# Fitting an antibody to corrinoid adenosyltransferase

How does an antibody grip a surface that is crowded with charge and offers only scattered hydrophobic footholds? This site on a bacterial corrinoid adenosyltransferase combines an acidic helix, a loop bearing nonpolar side chains, and a helical face of mixed charge. Burying charged groups costs them their water, which the binder must repay with suitable partners.

All structures and effects here come from computational prediction, and no binding has been measured.

Target: MKIYTKTGDKGTTSLLGGERVFKDDQRLNAYGTVDELNSLLGLAAAEIENPELLEVLRGIQAELFEVGVDLATPADSKVKIDRFDTAKAERLESLIDKFEERLPVLKNFILPGGSRAGALLHYARTVCRRAERETAALMKTVEIKNPVLVYLNRLSDLLFVLARYCNKIDGAPEIIWKK

Starting antibody Fv: VH: EVQLVESGGGLIQPGGSLRLSCVVSGFTLSDYAMSWIRQAPGKGLEWVSVIYVGGRTYYADSVKGRFTISRDSSQNTLYLQMNSLRAEDTAVYYCARGRWLLEAWGQGTLVTVSS VL: DIQMTQSPSPLSASVGDRVTITCQASQDIFRKLNWYQQKPGKAPKLLIHDAYYLYAGVPSRFSGSGSGTDFTFTISSLQPEDIATYYCQQYFFLPYTFGGGTKVEIK

Computed backbone of the complex, before any changes:
Amino acid sequence: MKIYTKTGDKGTTSLLGGERVFKDDQRLNAYGTVDELNSLLGLAAAEIENPELLEVLRGIQAELFEVGVDLATPADSKVKIDRFDTAKAERLESLIDKFEERLPVLKNFILPGGSRAGALLHYARTVCRRAERETAALMKTVEIKNPVLVYLNRLSDLLFVLARYCNKIDGAPEIIWKK
Amino acid sequence: EVQLVESGGGLIQPGGSLRLSCVVSGFTLSDYAMSWIRQAPGKGLEWVSVIYVGGRTYYADSVKGRFTISRDSSQNTLYLQMNSLRAEDTAVYYCARGRWLLEAWGQGTLVTVSS
Amino acid sequence: DIQMTQSPSPLSASVGDRVTITCQASQDIFRKLNWYQQKPGKAPKLLIHDAYYLYAGVPSRFSGSGSGTDFTFTISSLQPEDIATYYCQQYFFLPYTFGGGTKVEIK
């Protein structure tokens, strides 16, 4: 396998002997947004010293690579891959519960922001929501259970909770939105 | 596979106390948040209480101060201690796994509060 | 507390009909809304989570949509086994309140 300096159609097509793994502008948009999200998590992690949070973020980054592979490979592709597993979304649900329990109950909307890590995770949350929308658009008929969509949906919830947790451990107050 | 079985319901006079039990199997109780939901006869569902994985608890205003959710992880059993019962507490009580996704429910146990 | 208002209640329809139930939240809950089915004499069962994702094992004739304050639950072709009461539930803020329920009956 050759080392690639570019992503996308040209390199993949050449390696597969004319077979195309991914050739759809909408797939490229969804994949690119997942890649953007993963890079943003790396940026957020650079602002974090807490080992528990770093372990969580590294796990998410590894799973986002798997999401990218799944998105780049159409369901009817001749290239076989391990499809993304629903158990990954369940792990996110457990993480949400674990961290949310450490936080004050929210009764009002909050403004996204806070410490550098908290603000970056709030930003990552919104990029994750865009990745979910682009993935949903790719799938004109939503499958009964689409593991990638469920995962991205839960990930945006987790990123909200982790942003709040970063603000708490960094001592940054949360700003209540009031009309 | 996943099962939740409630017990401890019955007929009680106003002001009395009951303790409901929910024995779980097919999963480890301490790995999940657990909820109680009730349904008065012929009425809709009402959220009652939740216990988080780490033990933090929350209650509906209608039962706060009278009901206590707890668990014994060694026996895989969730509890609802109900004190100072009122006629309006008459309902079928369900335990459920989860808090924001109530994924698995028991079949319920009837509590009737009547003089 | 966030109030959840369902309509219609009750609802009668024929087998094969498209059935639509609405749920309105008293404030913005984004997509933090679940739908449950309760058949007579049975415990509720989760059908749809986060407004539109089908839970595992749920038939594809069930769907959900909406965000913000207005949500819709649809059965594309009503089957006899779909006779039940349907509840929405918000999970945005505690307490996680349910709608009043919509009983679906066959004409």

Numbering is sequential along each chain. Binder residues are marked VH or VL; unmarked residues belong to the target. Each variant is built on and compared with the reference, the best design so far.

## 1. VH Y52→F, VH W100→Y and VL F93→L

VH Y52 rests against E101. VH W100 packs against E93, I96 and R154 and hydrogen-bonds to D97, while VL F93 lies along L106, K107 and N108.

Together, these mutations are predicted to be strongly unfavorable for binding. The complex cannot be placed reliably, so contacts offer no explanation, and no single mutation can be blamed.

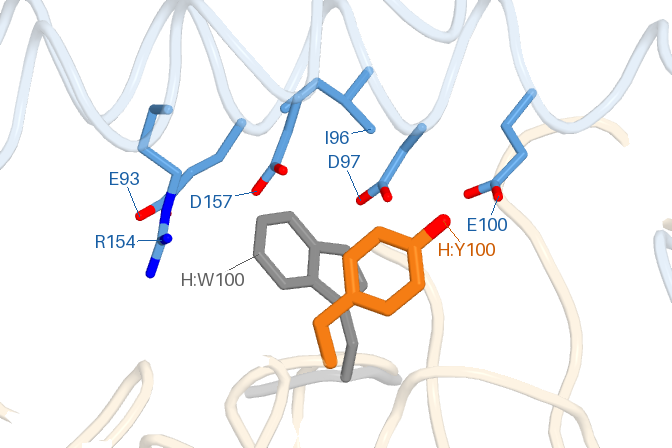
VH W100→Y, laid onto the reference pose near E93, I96, D97 and R154, with the old side chain gray, the new one orange and target residues blue. Only one of the repeated predictions is pictured each time, with dashes for its possible hydrogen bonds; the discussion ignores those that don't recur across predictions.

## 2. VH R99→V and VL F92→I

VH R99 forms salt bridges with D97 and E100, and VL F92 sits against F109.

Think of this pair as a large upgrade to predicted binding; it becomes the reference. VH V99 only grazes D97, and VL I92 keeps the F109 contact. VH Y52 now reaches D97, and VL F93 reaches F109. Smaller side chains may let their neighbors settle closer, though the credit cannot be divided.

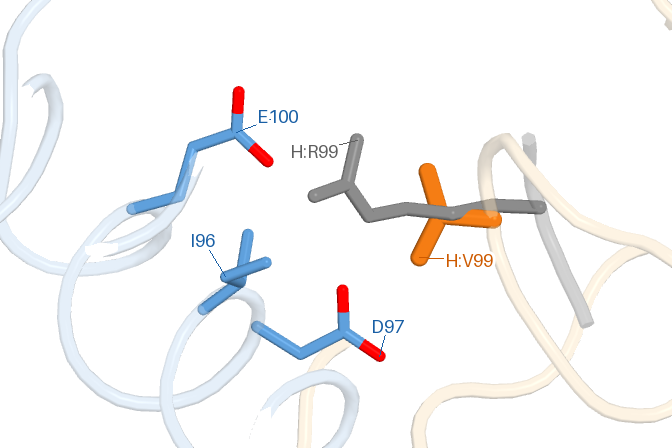
VH R99→V beside I96, D97 and E100.

## 3. VH G54→S, VH G55→E and VL D28→Q

Both glycines, in CDR-H2, make backbone hydrogen bonds to E101. VL D28 brushes F109.

What follows from these changes is a severe impairment of modelled binding. VH S54 adds a hydrogen bond to E101 and VL Q28 packs against F109, but VH E55 has no stable contact and VH R56 loses its backbone bond to E101. The turn may need glycine's flexibility, and an added carboxylate probably suits this acidic helix poorly.

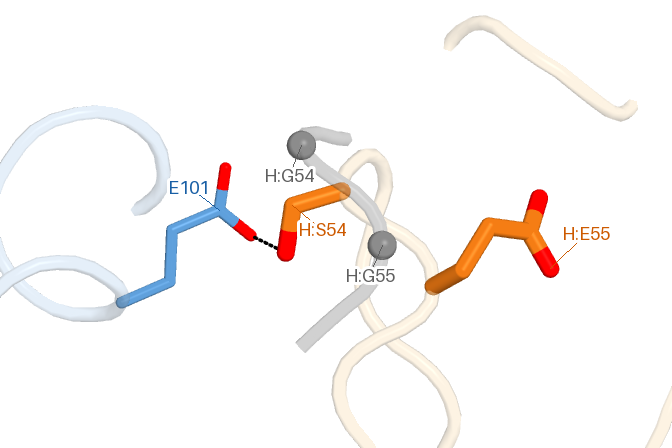
VH G54→S and VH G55→E beside E101.

## 4. VL F93→D and VL P95→T

VL F93 spans the loop from L106 to F109, while VL P95 just reaches K107.

The binder bearing both mutations is expected to stick far worse than the reference. No dependable pose emerges. Aspartate would replace a broad nonpolar surface with a charge that is costly to bury, and losing proline could also loosen CDR-L3.

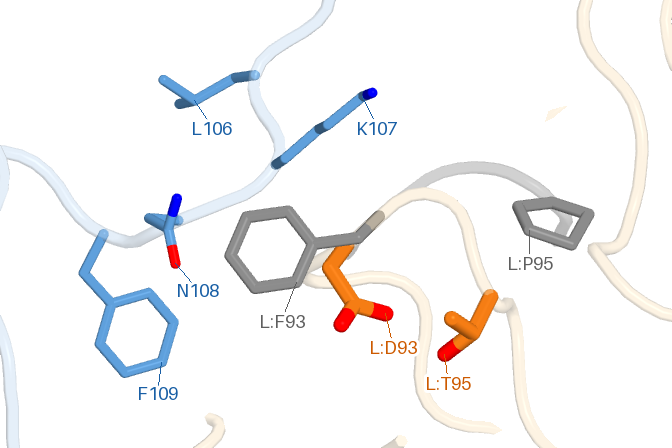
VL F93→D and VL P95→T with loop residues L106 to F109.

## 5. VH Y52→R

The tyrosine lies against D97 and E101.

The VH Y52→R variant is predicted to be a much weaker binder than the reference, and its placement is uncertain. Arginine would complement the nearby acids in charge, so the result suggests that tyrosine's shape or hydroxyl matters more here.

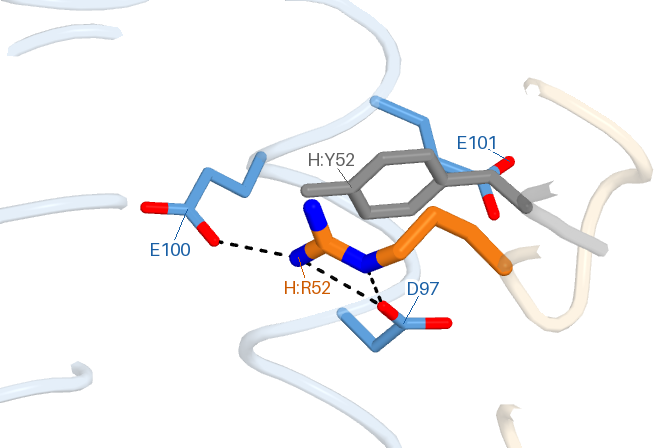
VH Y52→R near D97, E100 and E101.

## 6. VH R56→K and VH W100→S

VH R56 packs against E101, bonds to it through its own backbone, and hydrogen-bonds to the backbones of E101 and L103. VH W100 contacts E93, I96, D97 and R154.

With both mutations in place, computed binding falls sharply. VH K56 keeps the packing and its own backbone bond but loses the other bonds. VH S100 hardly reaches E93 and R154, and the salt bridge from VL D50 to R154 disappears. VH A33 and VH L101 gain contacts, apparently too little to replace the indole.

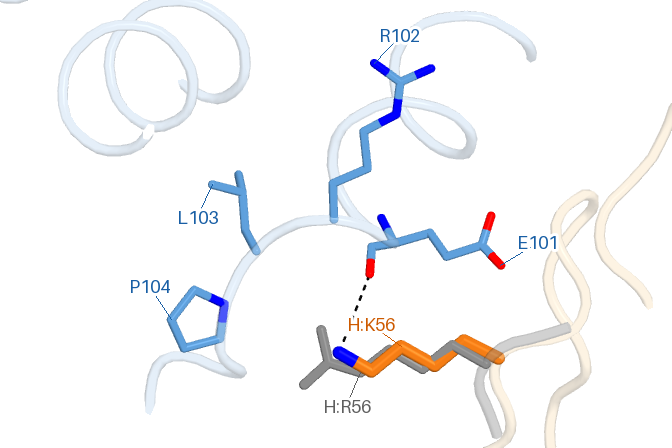
VH R56→K beside E101, R102, L103 and P104.

## 7. VH E103→R

This CDR-H3 glutamate sits close to two like charges, E90 and E93.

The mutation is predicted to be favorable for binding and joins the reference. VH R103 packs against E90 and forms salt bridges with both acids. Turning repulsion into attraction is the likely reason for the gain.

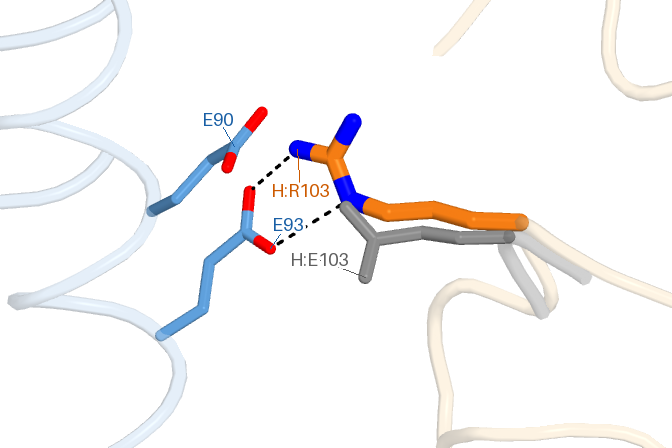
VH E103→R beside E90 and E93.

## 8. VH Y52→L, VL D50→A and VL L54→R

VH Y52 contacts D97 and E101. VL D50 packs against and hydrogen-bonds to N153, close to the like charge of E132. VL L54 rests on I144.

Think of this set as a major downgrade to predicted binding. VH L52 retains only E101, and both new VL residues merely skim the target. VH V53 gains a backbone bond to E101, but VH R56 loses its own, along with its packing there. The cost may be spread over several weakened contacts.

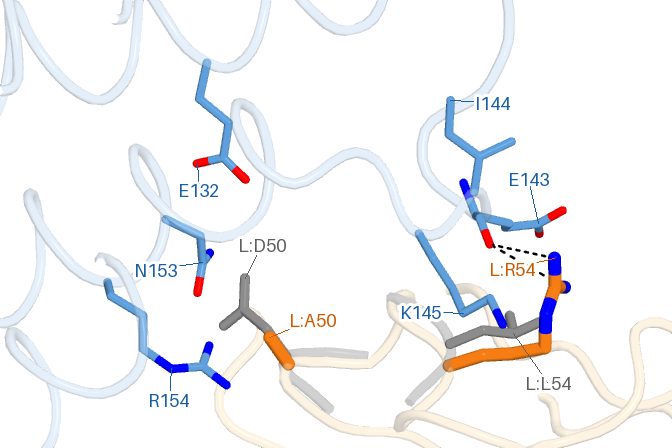
VL L54→R and VL D50→A near E132, I144, K145, N153 and R154.

## 9. VH G54→N and VH R103→M

VH G54 bonds to E101 through its backbone, and VH R103 pairs with E90 and E93.

These changes bring a steep loss of modelled binding, with no trustworthy pose. Methionine cannot form salt bridges, and asparagine may disturb the CDR-H2 turn; either could be responsible.

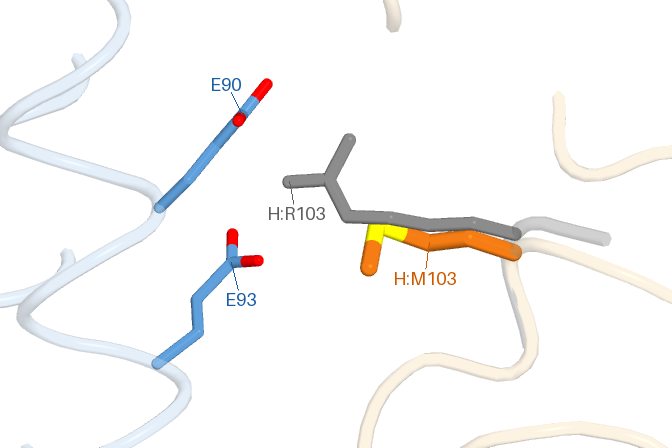
VH R103→M near E90 and E93.

## 10. VH R56→K

This mutation now appears alone, replacing the arginine that packs against E101 and reaches the backbones of E101 and L103.

The binder bearing it is expected to stick about as well as the reference, which stays unchanged. Lysine preserves the packing and its own backbone bond to E101, so arginine's extra bonds seem dispensable. That points to VH W100→S as the main cost in variant 6, although the reference has since changed.

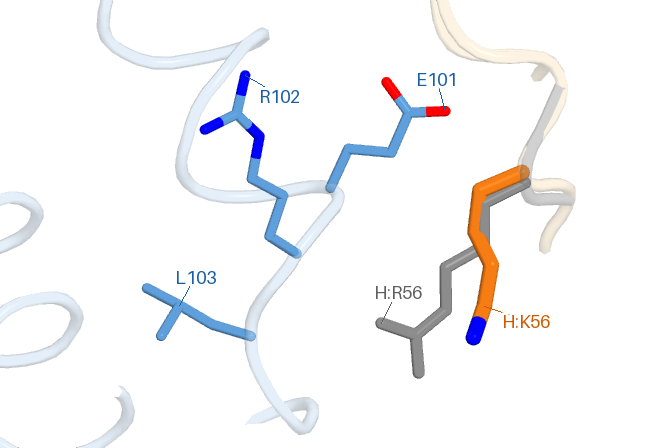
VH R56→K beside E101, R102 and L103.

## 11. VH Y52→F and VL F93→W

VH Y52 touches D97 and E101, and VL F93 covers L106 through F109.

This variant is predicted to be a far weaker binder than the reference. VH F52, lacking the hydroxyl, loses D97. VL W93 keeps the same loop contacts, but VL I92 loses F109, perhaps crowded by the larger ring. Both may contribute.

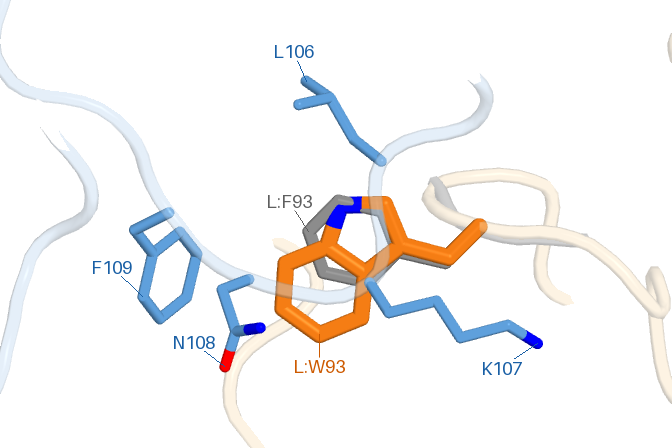
VL F93→W against L106, K107, N108 and F109.

## 12. VH Y52→L, VH L101→I and VL Y91→H

VH Y52 packs against D97 and E101. VH L101 lightly touches E93 and R154, and VL Y91 lightly touches R154 and D157.

With these mutations in place, computed binding falls. VH L52 again misses D97, VH I101 remains peripheral, and VL H91 has no lasting contact. VH R103 also loses E90 and approaches the like charge of R154. Losing either tyrosine could underlie the decline.

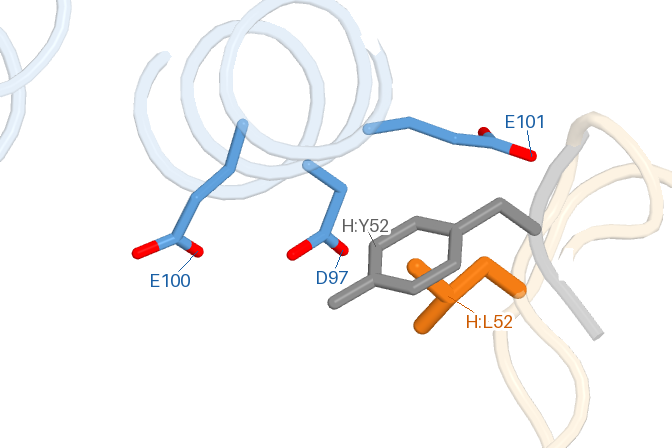
VH Y52→L near D97, E100 and E101.

## 13. VH L101→W and VL P95→E

Both original residues are marginal: VH L101 grazes E93 and R154, and VL P95 grazes K107.

The pair is predicted to be roughly neutral for binding and is not kept. VH W101 packs against E93, I96 and R154, while VH W100 gives up E93, D97 and R154 and picks up E100. VL E95 makes no stable contact. One tryptophan seems largely to take over the other's job.

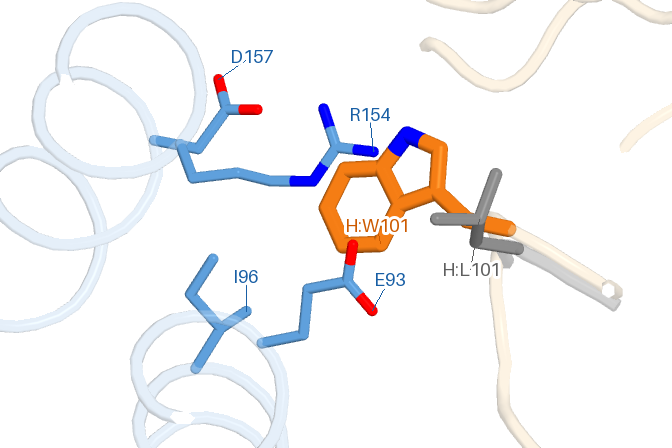
VH L101→W among E93, I96, R154 and D157.

## 14. VL I92→W

The isoleucine packs against F109.

Think of this mutation as a downgrade to predicted binding. Tryptophan still touches F109, but VL D28 and VL F93 no longer do. A bulky ring probably shuts out its neighbors, consistent with VL F93 gaining that contact in variant 2.

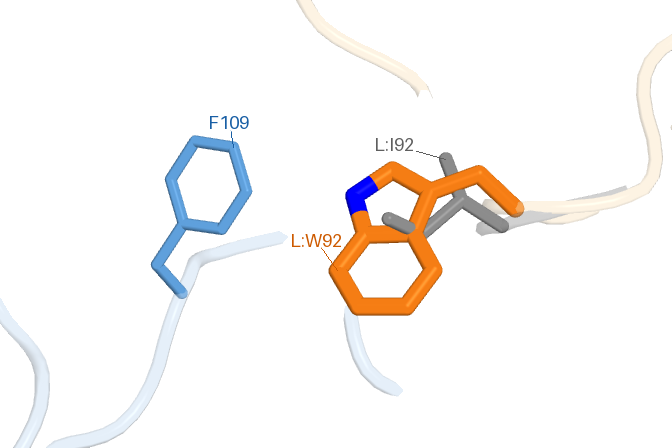
VL I92→W beside F109.

## 15. VH L101→I, VL F30→M and VL R31→N

VH L101 skims E93 and R154, and VL F30 lies against F109. VL R31 forms a salt bridge with E132 but sits near the like charge of R129.

What follows is an enhancement of modelled binding, and all three mutations are kept. VH I101 stays marginal, VL M30 retains F109, and VL N31 hydrogen-bonds to N153. VH Y52 and VH W100 gain hydrogen bonds to E100, the tryptophan releasing E93, D97 and R154. Relief of repulsion from R129 may help, but no mutation is isolated.

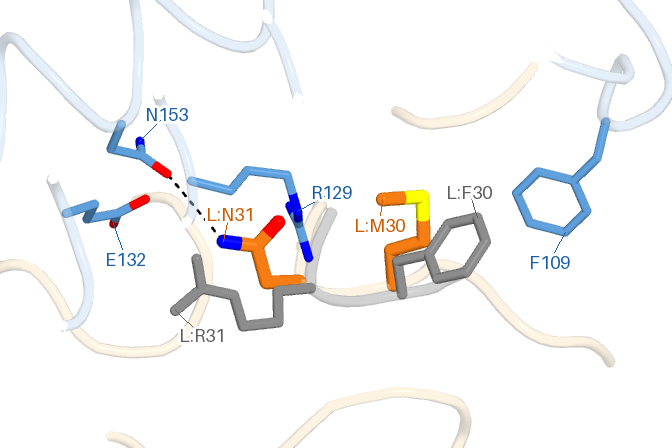
VL R31→N and VL F30→M near F109, R129, E132 and N153.

## What this target wants

Variant 15 is the best design overall, predicted to bind far better than the start and with a confidently modelled interface. It carries VH R99→V, VH L101→I, VH E103→R, VL F30→M, VL R31→N and VL F92→I.

Final design: VH: EVQLVESGGGLIQPGGSLRLSCVVSGFTLSDYAMSWIRQAPGKGLEWVSVIYVGGRTYYADSVKGRFTISRDSSQNTLYLQMNSLRAEDTAVYYCARGVWILRAWGQGTLVTVSS VL: DIQMTQSPSPLSASVGDRVTITCQASQDIMNKLNWYQQKPGKAPKLLIHDAYYLYAGVPSRFSGSGSGTDFTFTISSLQPEDIATYYCQQYIFLPYTFGGGTKVEIK

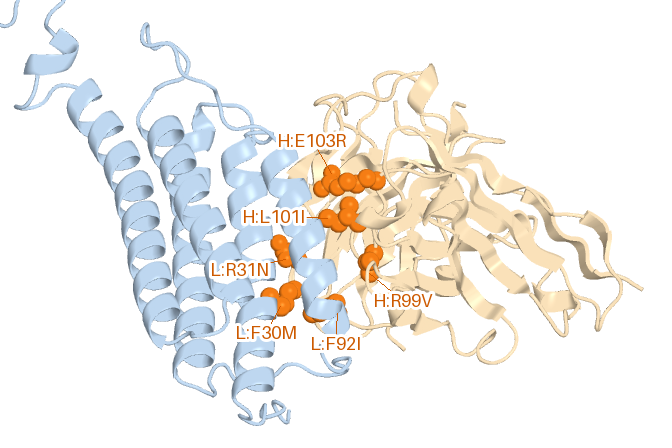
The final complex, with the target pale blue, the binder pale orange and side chains that differ from the start as orange spheres.

Along the acidic helix, the predictions favor arginine at VH 103 for E90 and E93, tyrosine at VH 52 for D97, E100 and E101, and tryptophan at VH 100 against I96. Glycines at VH 54 and VH 55 present backbone to E101. VH 56 accepts arginine or lysine, and a small valine serves at VH 99.

At the loop, they favor phenylalanine at VL 93, with the leaner VL I92 and VL M30 sharing F109. On the mixed face, the best model pairs VL K32 with D157, VL D50 with R154, VL Y53 with E132 and neutral VL N31 with N153, though none of these is tested alone.

The predictions argue against an acid facing E90 and E93, extra bulk at VL 92, and arginine in place of VH Y52. With less certainty, they also discourage other replacements of that tyrosine, shrinking VH W100, or altering VL F93 and the CDR-H2 glycines. Complementary charge appears to pay only where the side chain also fits.